# A minibinder at the strands of a PilZ domain

Target, a bacterial PilZ domain-containing protein: MSLFGSKSAVEPDRRVGARRPANARGVVCAPGLETACLIVDLSDAGMKLRLDRGGALPREVVVVDVAAGVAYPATVVWQRGQEAGLRQTGAKSLRGLAPARLIPARDAWLRAGGR

Starting minibinder, 72 residues: SRFSEERLAAFAWLLDDWSPSERRVFRRAWRRAEARAGRGDVRIYFRISGHLYSLAFDPREREFVFQELPRQ

The two are predicted to dock like this:
Amino acid sequence: MSLFGSKSAVEPDRRVGARRPANARGVVCAPGLETACLIVDLSDAGMKLRLDRGGALPREVVVVDVAAGVAYPATVVWQRGQEAGLRQTGAKSLRGLAPARLIPARDAWLRAGGR
Amino acid sequence: SRFSEERLAAFAWLLDDWSPSERRVFRRAWRRAEARAGRGDVRIYFRISGHLYSLAFDPREREFVFQELPRQ
Repeated sequence: MSLFGSKSAVEPDRRVGARRPANARGVVCAPGLETACLIVDLSDAGMKLRLDRGGALPREVVVVDVAAGVAYPATVVWQRGQEAGLRQTGAKSLRGLAPARLIPARDAWLRAGGR
Repeated sequence: SRFSEERLAAFAWLLDDWSPSERRVFRRAWRRAEARAGRGDVRIYFRISGHLYSLAFDPREREFVFQELPRQ
């Protein structure tokens, strides 16, 4: 299958990062939104979520991995049914001093039982 | 392009659910959206298995964005 000027297939292309099964309990956060999810897969470039409830996500969200105590600022690039694909730029710790923009995510993390 | 390839990576999980012919439909839409990316706000509409979708490049976020559209 041909991509725009690219010969790389998504499966086995190590440049975009190998997909890593996560199956991690998460929370999707945005203004007016705090909803449980499953982080199904994670790579250096993105993540796949399964949402507990349907409904369109806003374009910009923060995804909390509850057990890991980290937040992923992310952009929703696709959504179909209860699944969503996001581009993320790396985890930010919710432990210790959190920047002001992540305080809502830390509050969600604590509400979900984060430690 | 390299930029386009890197952006397509986040769609890999979406493509996995589709047949080779369905992937070709998506990739055609992707190529059209990429060709229009310099124009800023062109939506490409396409259908896969009876579902209507759109794909566009968002220049503010520098992302290709896929949406499933509601039925009329």

The site consists of several target β-strands and their adjoining loops. It offers nonpolar residues such as L42, M47, V77 and W78 among charged ones, including R19, D41, K48, R80 and R87. The binder lays its first helix across this surface, while its third strand pairs with the target backbone at V77.

All structures and binding outcomes described here come from computation, and none has been measured. Each variant is compared with the parent sequence, meaning the best design up to that point.

## The first helix at position 13

With W13→K, predicted affinity falls sharply. In the parent sequence, W13 of the first helix rests against target R19, D41 to S43 and G46 to K48, and hydrogen-bonds to D41. Lysine could in principle pair with that aspartate, but the variant has no reliable bound position. A thin, flexible chain probably cannot cover the surface that the indole ring does.

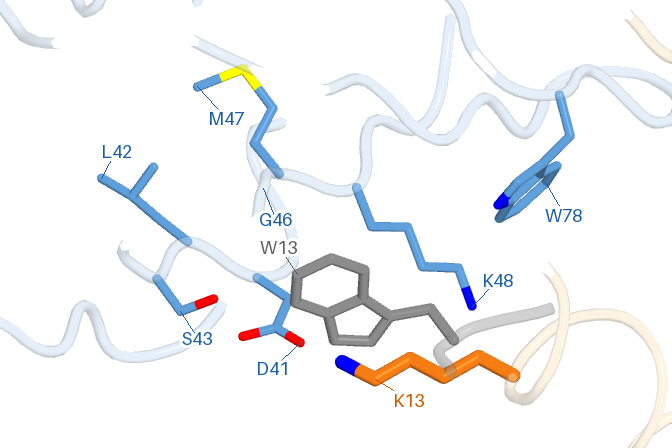
W13→K beside target D41, M47 and K48, with the old side chain gray, the new one orange and target residues blue. Each close-up shows one of several predicted models, with close polar atoms joined by dashes; some don't hold up in repeat predictions, and the text doesn't count them.

E5→F + W13→K also makes the modelled interaction much weaker. Binder E5, early in the first helix, has no lasting contact with the target, and an aromatic ring there fails to restore a well-defined complex. The lysine, already seen alone, is enough to account for the loss.

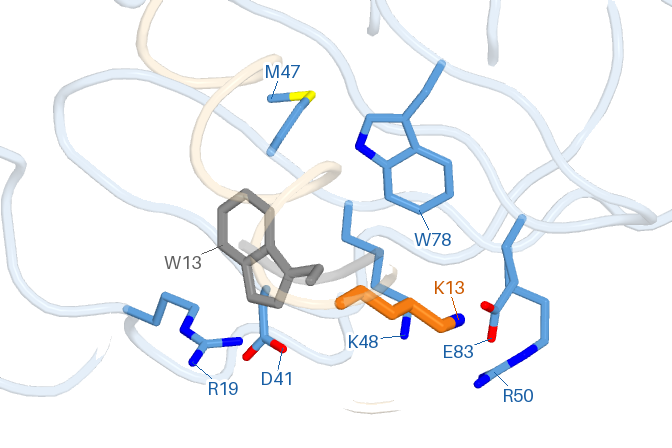
W13→K laid onto the parent's pose, near target R19, D41 and K48.

For E5→Y + W13→Y, predicted affinity falls, though less steeply. Tyrosine keeps an aromatic ring and a hydrogen-bond donor at position 13, so it may imitate tryptophan in part. The binder's placement is uncertain, however, and the effects of the two replacements cannot be separated.

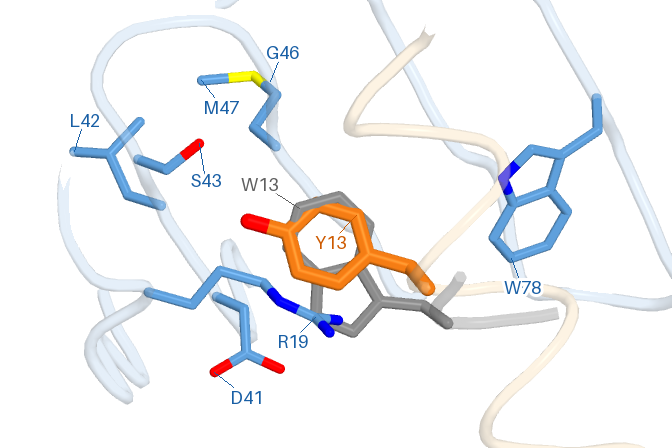
W13→Y among target R19, D41, L42 and M47.

R7→E + W13→F is expected to reduce affinity greatly. Binder R7 lies against target R87, so glutamate might have turned repulsion into attraction, yet no convincing complex emerges. Phenylalanine is smaller than tryptophan and cannot donate a hydrogen bond to target D41. That is a plausible cause, although the charge reversal may contribute.

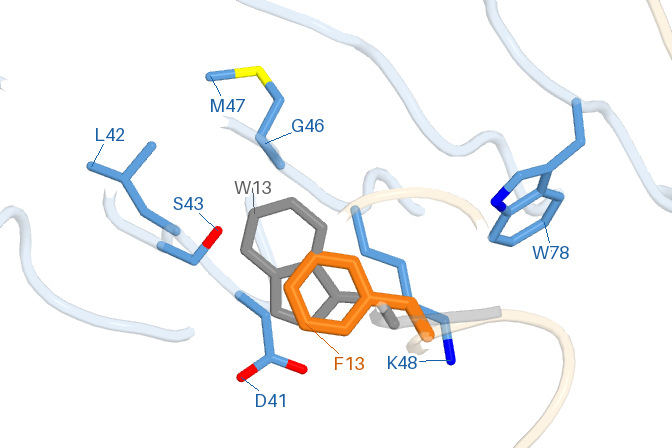
W13→F with target D41, G46, M47 and K48.

## The two helices and their flanks

The modelled interaction gets far weaker with R31→E. Binder R31 sits in the second helix without steadily touching the target, so contacts do not explain the result. Reversing its charge might disturb the binder's own electrostatics.

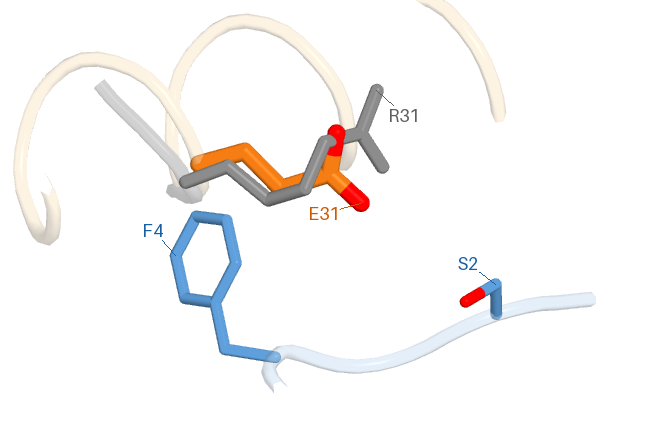
R31→E laid onto the parent's pose, with target S2 and F4.

S1→Q + F11→L brings a large fall in predicted affinity. The binder's terminal S1 has no stable partner on the target, whereas F11 in the first helix leans on target V77 and W78. Leucine is hydrophobic too, but may fit that patch less well than a flat ring. The variant cannot be placed with confidence, and neither replacement is tested alone.

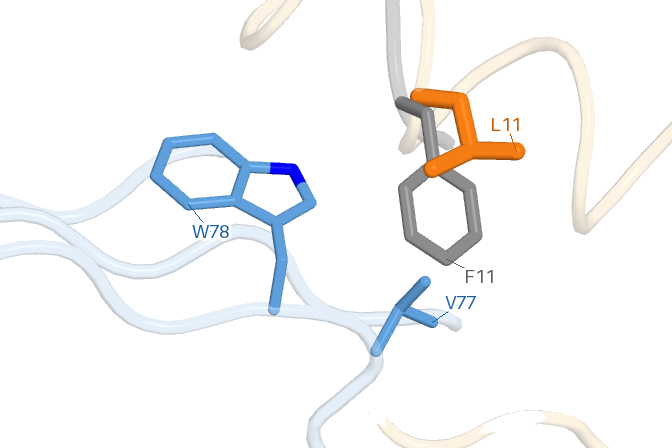
F11→L next to target V77 and W78.

Predicted affinity drops steeply for L14→Q. Binder L14, one helical turn beyond F11, nestles against target W78 and R80. Glutamine brings a polar amide that is costly to shield from water, which could be part of why the complex becomes poorly defined.

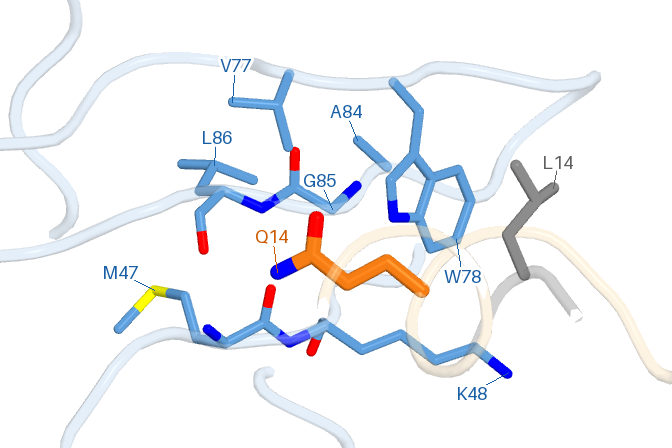
L14→Q laid onto the parent's pose, near target K48, V77 and W78.

E5→A weakens the modelled interaction and leaves the binding geometry uncertain. The glutamate has no persistent target contact to lose, so the interface offers no direct explanation.

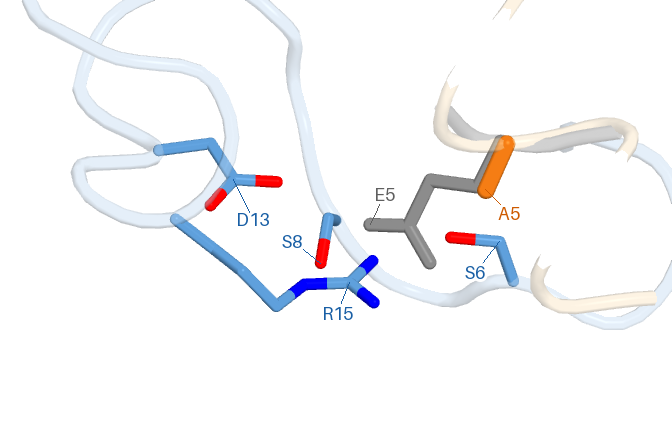
E5→A laid onto the parent's pose, with target S6, S8, D13 and R15.

L8→T + W30→V is expected to reduce affinity substantially. Neither L8 in the binder's first helix nor W30 in its second holds a steady target contact in the parent sequence. Both new side chains are smaller and β-branched, a shape that helices tend to disfavor, so the cost may lie in the binder's fold.

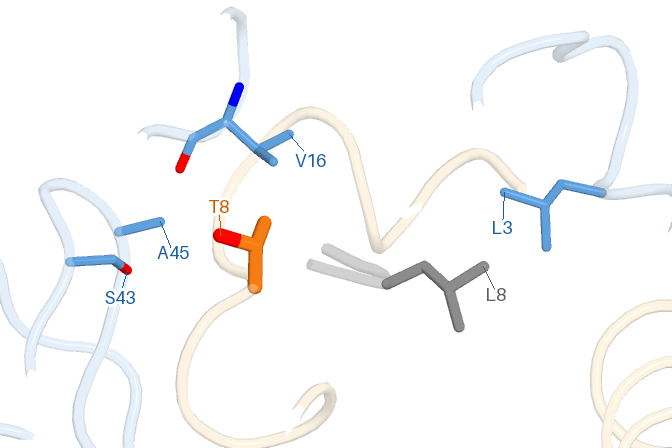
L8→T laid onto the parent's pose, with target L3, V16, S43 and A45.

## Position 10 and its neighbours

A10→L leaves predicted affinity about unchanged. Binder A10, in the first helix, makes a backbone hydrogen bond to target W78. Leucine keeps this bond and also reaches target A45, G46, L86 and R87. The binder shifts, so that its L15 and R27 meet target F4 and its E61 forms a salt bridge with target R87. Meanwhile, binder W13 loses its hydrogen bond to target D41, and binder E63 no longer rests on R87. Gains and losses appear to cancel, and the replacement is not kept.

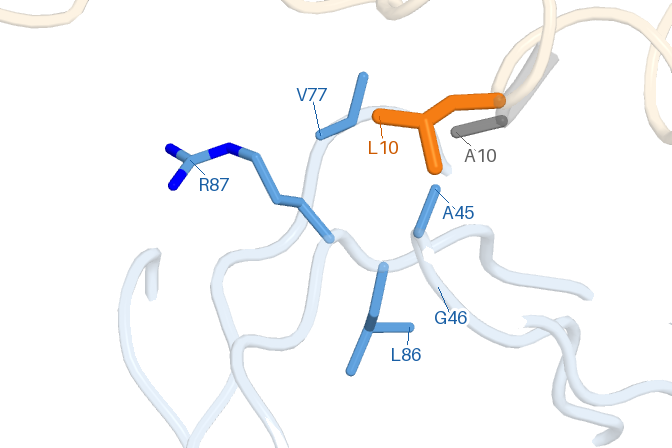
A10→L among target A45, G46, L86 and R87.

With S4→Y, predicted affinity falls. The serine, in the binder's opening loop, makes no regular target contact, and tyrosine only grazes target L3. The large ring seems to gain little there, though this does not explain the loss.

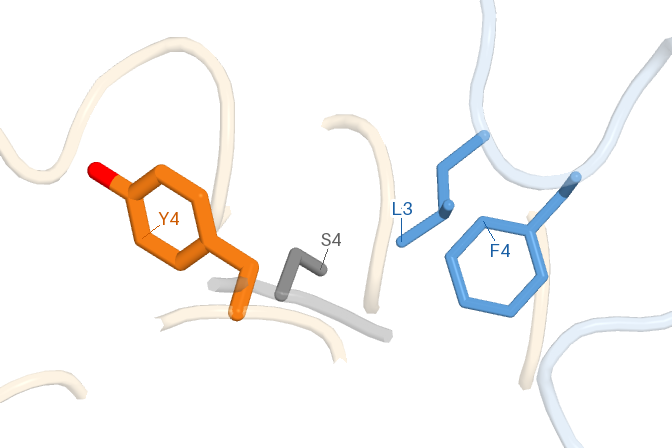
S4→Y near target L3 and F4.

L14→M makes the modelled interaction much weaker, with no dependable bound arrangement. Since methionine and glutamine both fare badly, polarity alone cannot explain this position. The surface of target W78 and R80 probably prefers leucine's compact, branched shape to a longer, more flexible chain.

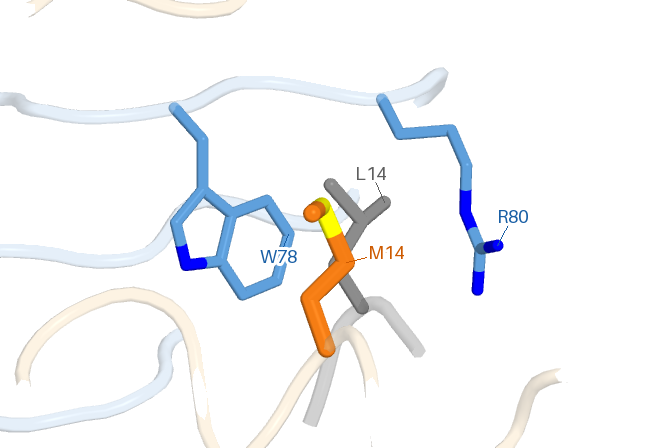
L14→M beside target W78 and R80.

A steep fall in predicted affinity follows A10→W + E63→W. In the parent sequence, E63 on the third strand touches target T75 and forms a salt bridge with R87. Tryptophan removes that charge, and at position 10 it may be too bulky. Either could explain why the binder no longer settles into a clear position.

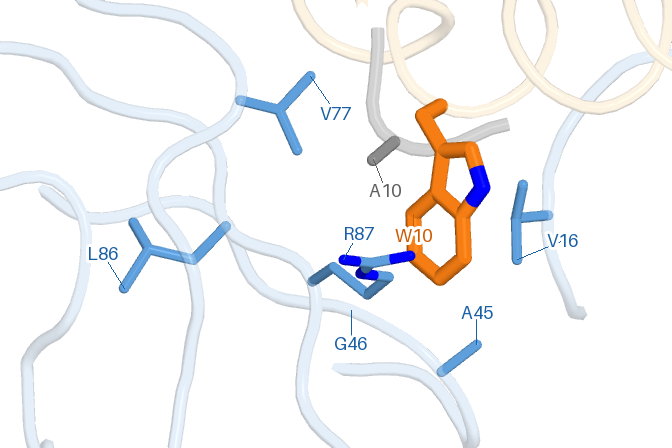
A10→W with target A45, G46, V77, L86 and R87.

With A10→I, predicted affinity rises, and this variant becomes the parent sequence. Isoleucine retains the backbone hydrogen bond to target W78 and adds contacts with G46, V77, G85, L86 and R87. Unlike leucine, it reaches V77 and G85, suggesting that branching close to the backbone suits this pocket.

Elsewhere, binder E6 meets target A45, binder D17 forms a salt bridge with target K48, and binder W18 settles against target R80. As with leucine, the W13 hydrogen bond and the packing of binder E63 on R87 are lost, so neither seems indispensable.

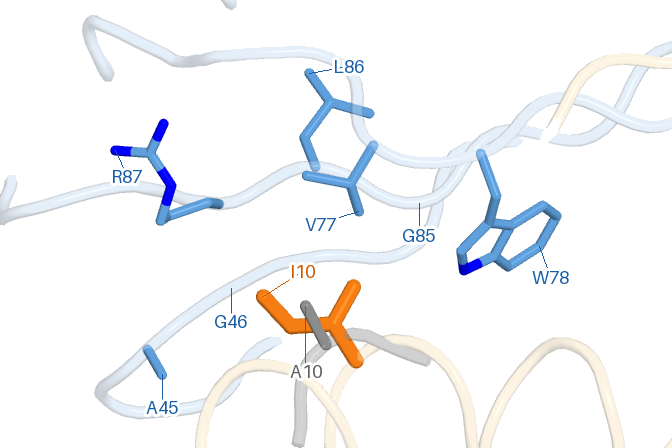
A10→I among target G46, V77, W78, G85, L86 and R87.

Against the new parent sequence, I10→L + D16→A is expected to reduce affinity strongly. It gives up the isoleucine and removes the carboxylate through which D16, in the binder's first helix, pairs with target R19. No trustworthy complex results. Leucine earlier only matched alanine, so some loss probably comes from position 10, and the missing salt bridge may add to it.

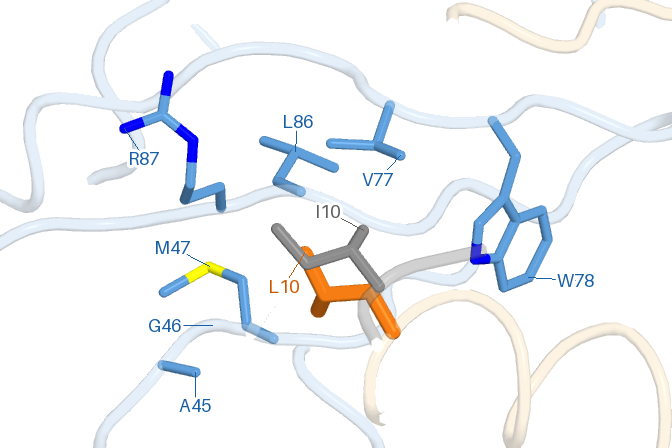
I10→L with target G46, V77, W78, L86 and R87.

## The loop and the third strand

W18→F + F66→L makes the modelled interaction much stronger, and both replacements are carried forward. In the loop after the first helix, binder F18 lies against target R80 as the tryptophan did. On the third strand, binder L66 preserves the phenylalanine's contact with target W78 and its backbone hydrogen bonds to V77 and Q79.

The new contacts arise elsewhere, between binder E5 and target M1, and between binder L8 and target S2. Smaller side chains may let the binder seat more comfortably, but the local contacts do not explain so large a gain, and neither replacement can take the credit alone.

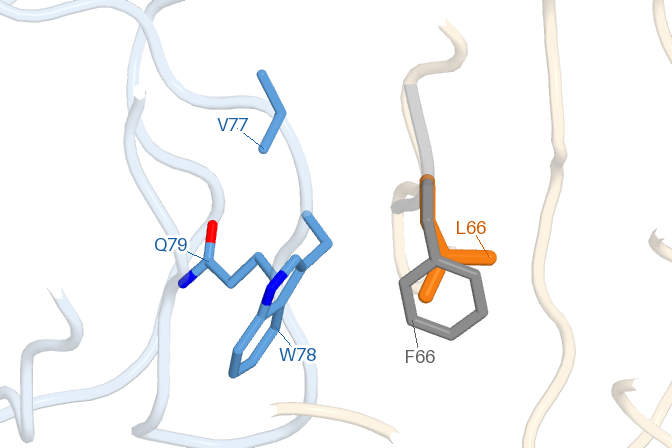
F66→L beside target V77, W78 and Q79, with the old binder laid onto the new pose.

## The interface as a whole

The best design overall carries A10→I + W18→F + F66→L. Its interface is modelled with confidence, and its predicted affinity is far above that of the starting binder.

Final sequence: SRFSEERLAIFAWLLDDFSPSERRVFRRAWRRAEARAGRGDVRIYFRISGHLYSLAFDPREREFVLQELPRQ

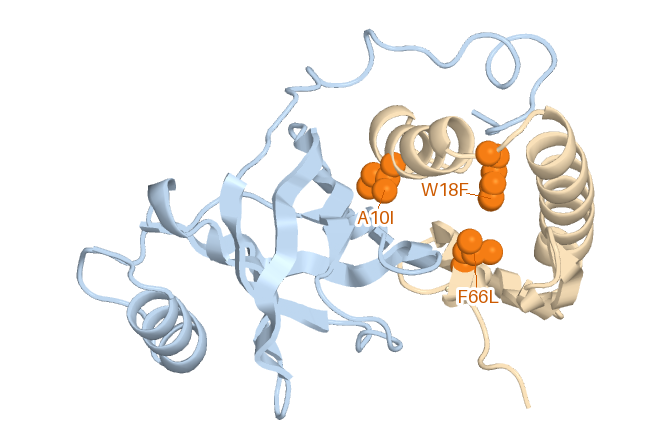
The whole final complex, with the target pale blue, the binder pale orange and side chains that differ from the start as orange spheres.

The predictions favor a binder whose first helix presents a closely fitted hydrophobic face. That means isoleucine at position 10 for the pocket around target G46, V77 and G85, tryptophan at 13 for the surface around target D41 and M47, and leucine at 14 against target W78 and R80. Phenylalanine at 11 probably belongs in this group too.

Beyond the helix, they favor binder F18 and L66 together, with the third strand hydrogen-bonded to the target backbone. Acidic binder residues meet the target's basic rim in the final model: D16 pairs with R19, D17 with K48, D58 and E63 with R59, and E61 and E63 with R87. None of these pairs is tested in isolation.

The predictions argue against lysine at binder position 13 and flexible substitutes at 14. On the weaker evidence of paired replacements, they also disfavor smaller rings at 13 and tryptophan at 10. Finally, they favor keeping binder S4, E5 and R31, since even a residue with no steady starting contact can lower predicted affinity when replaced.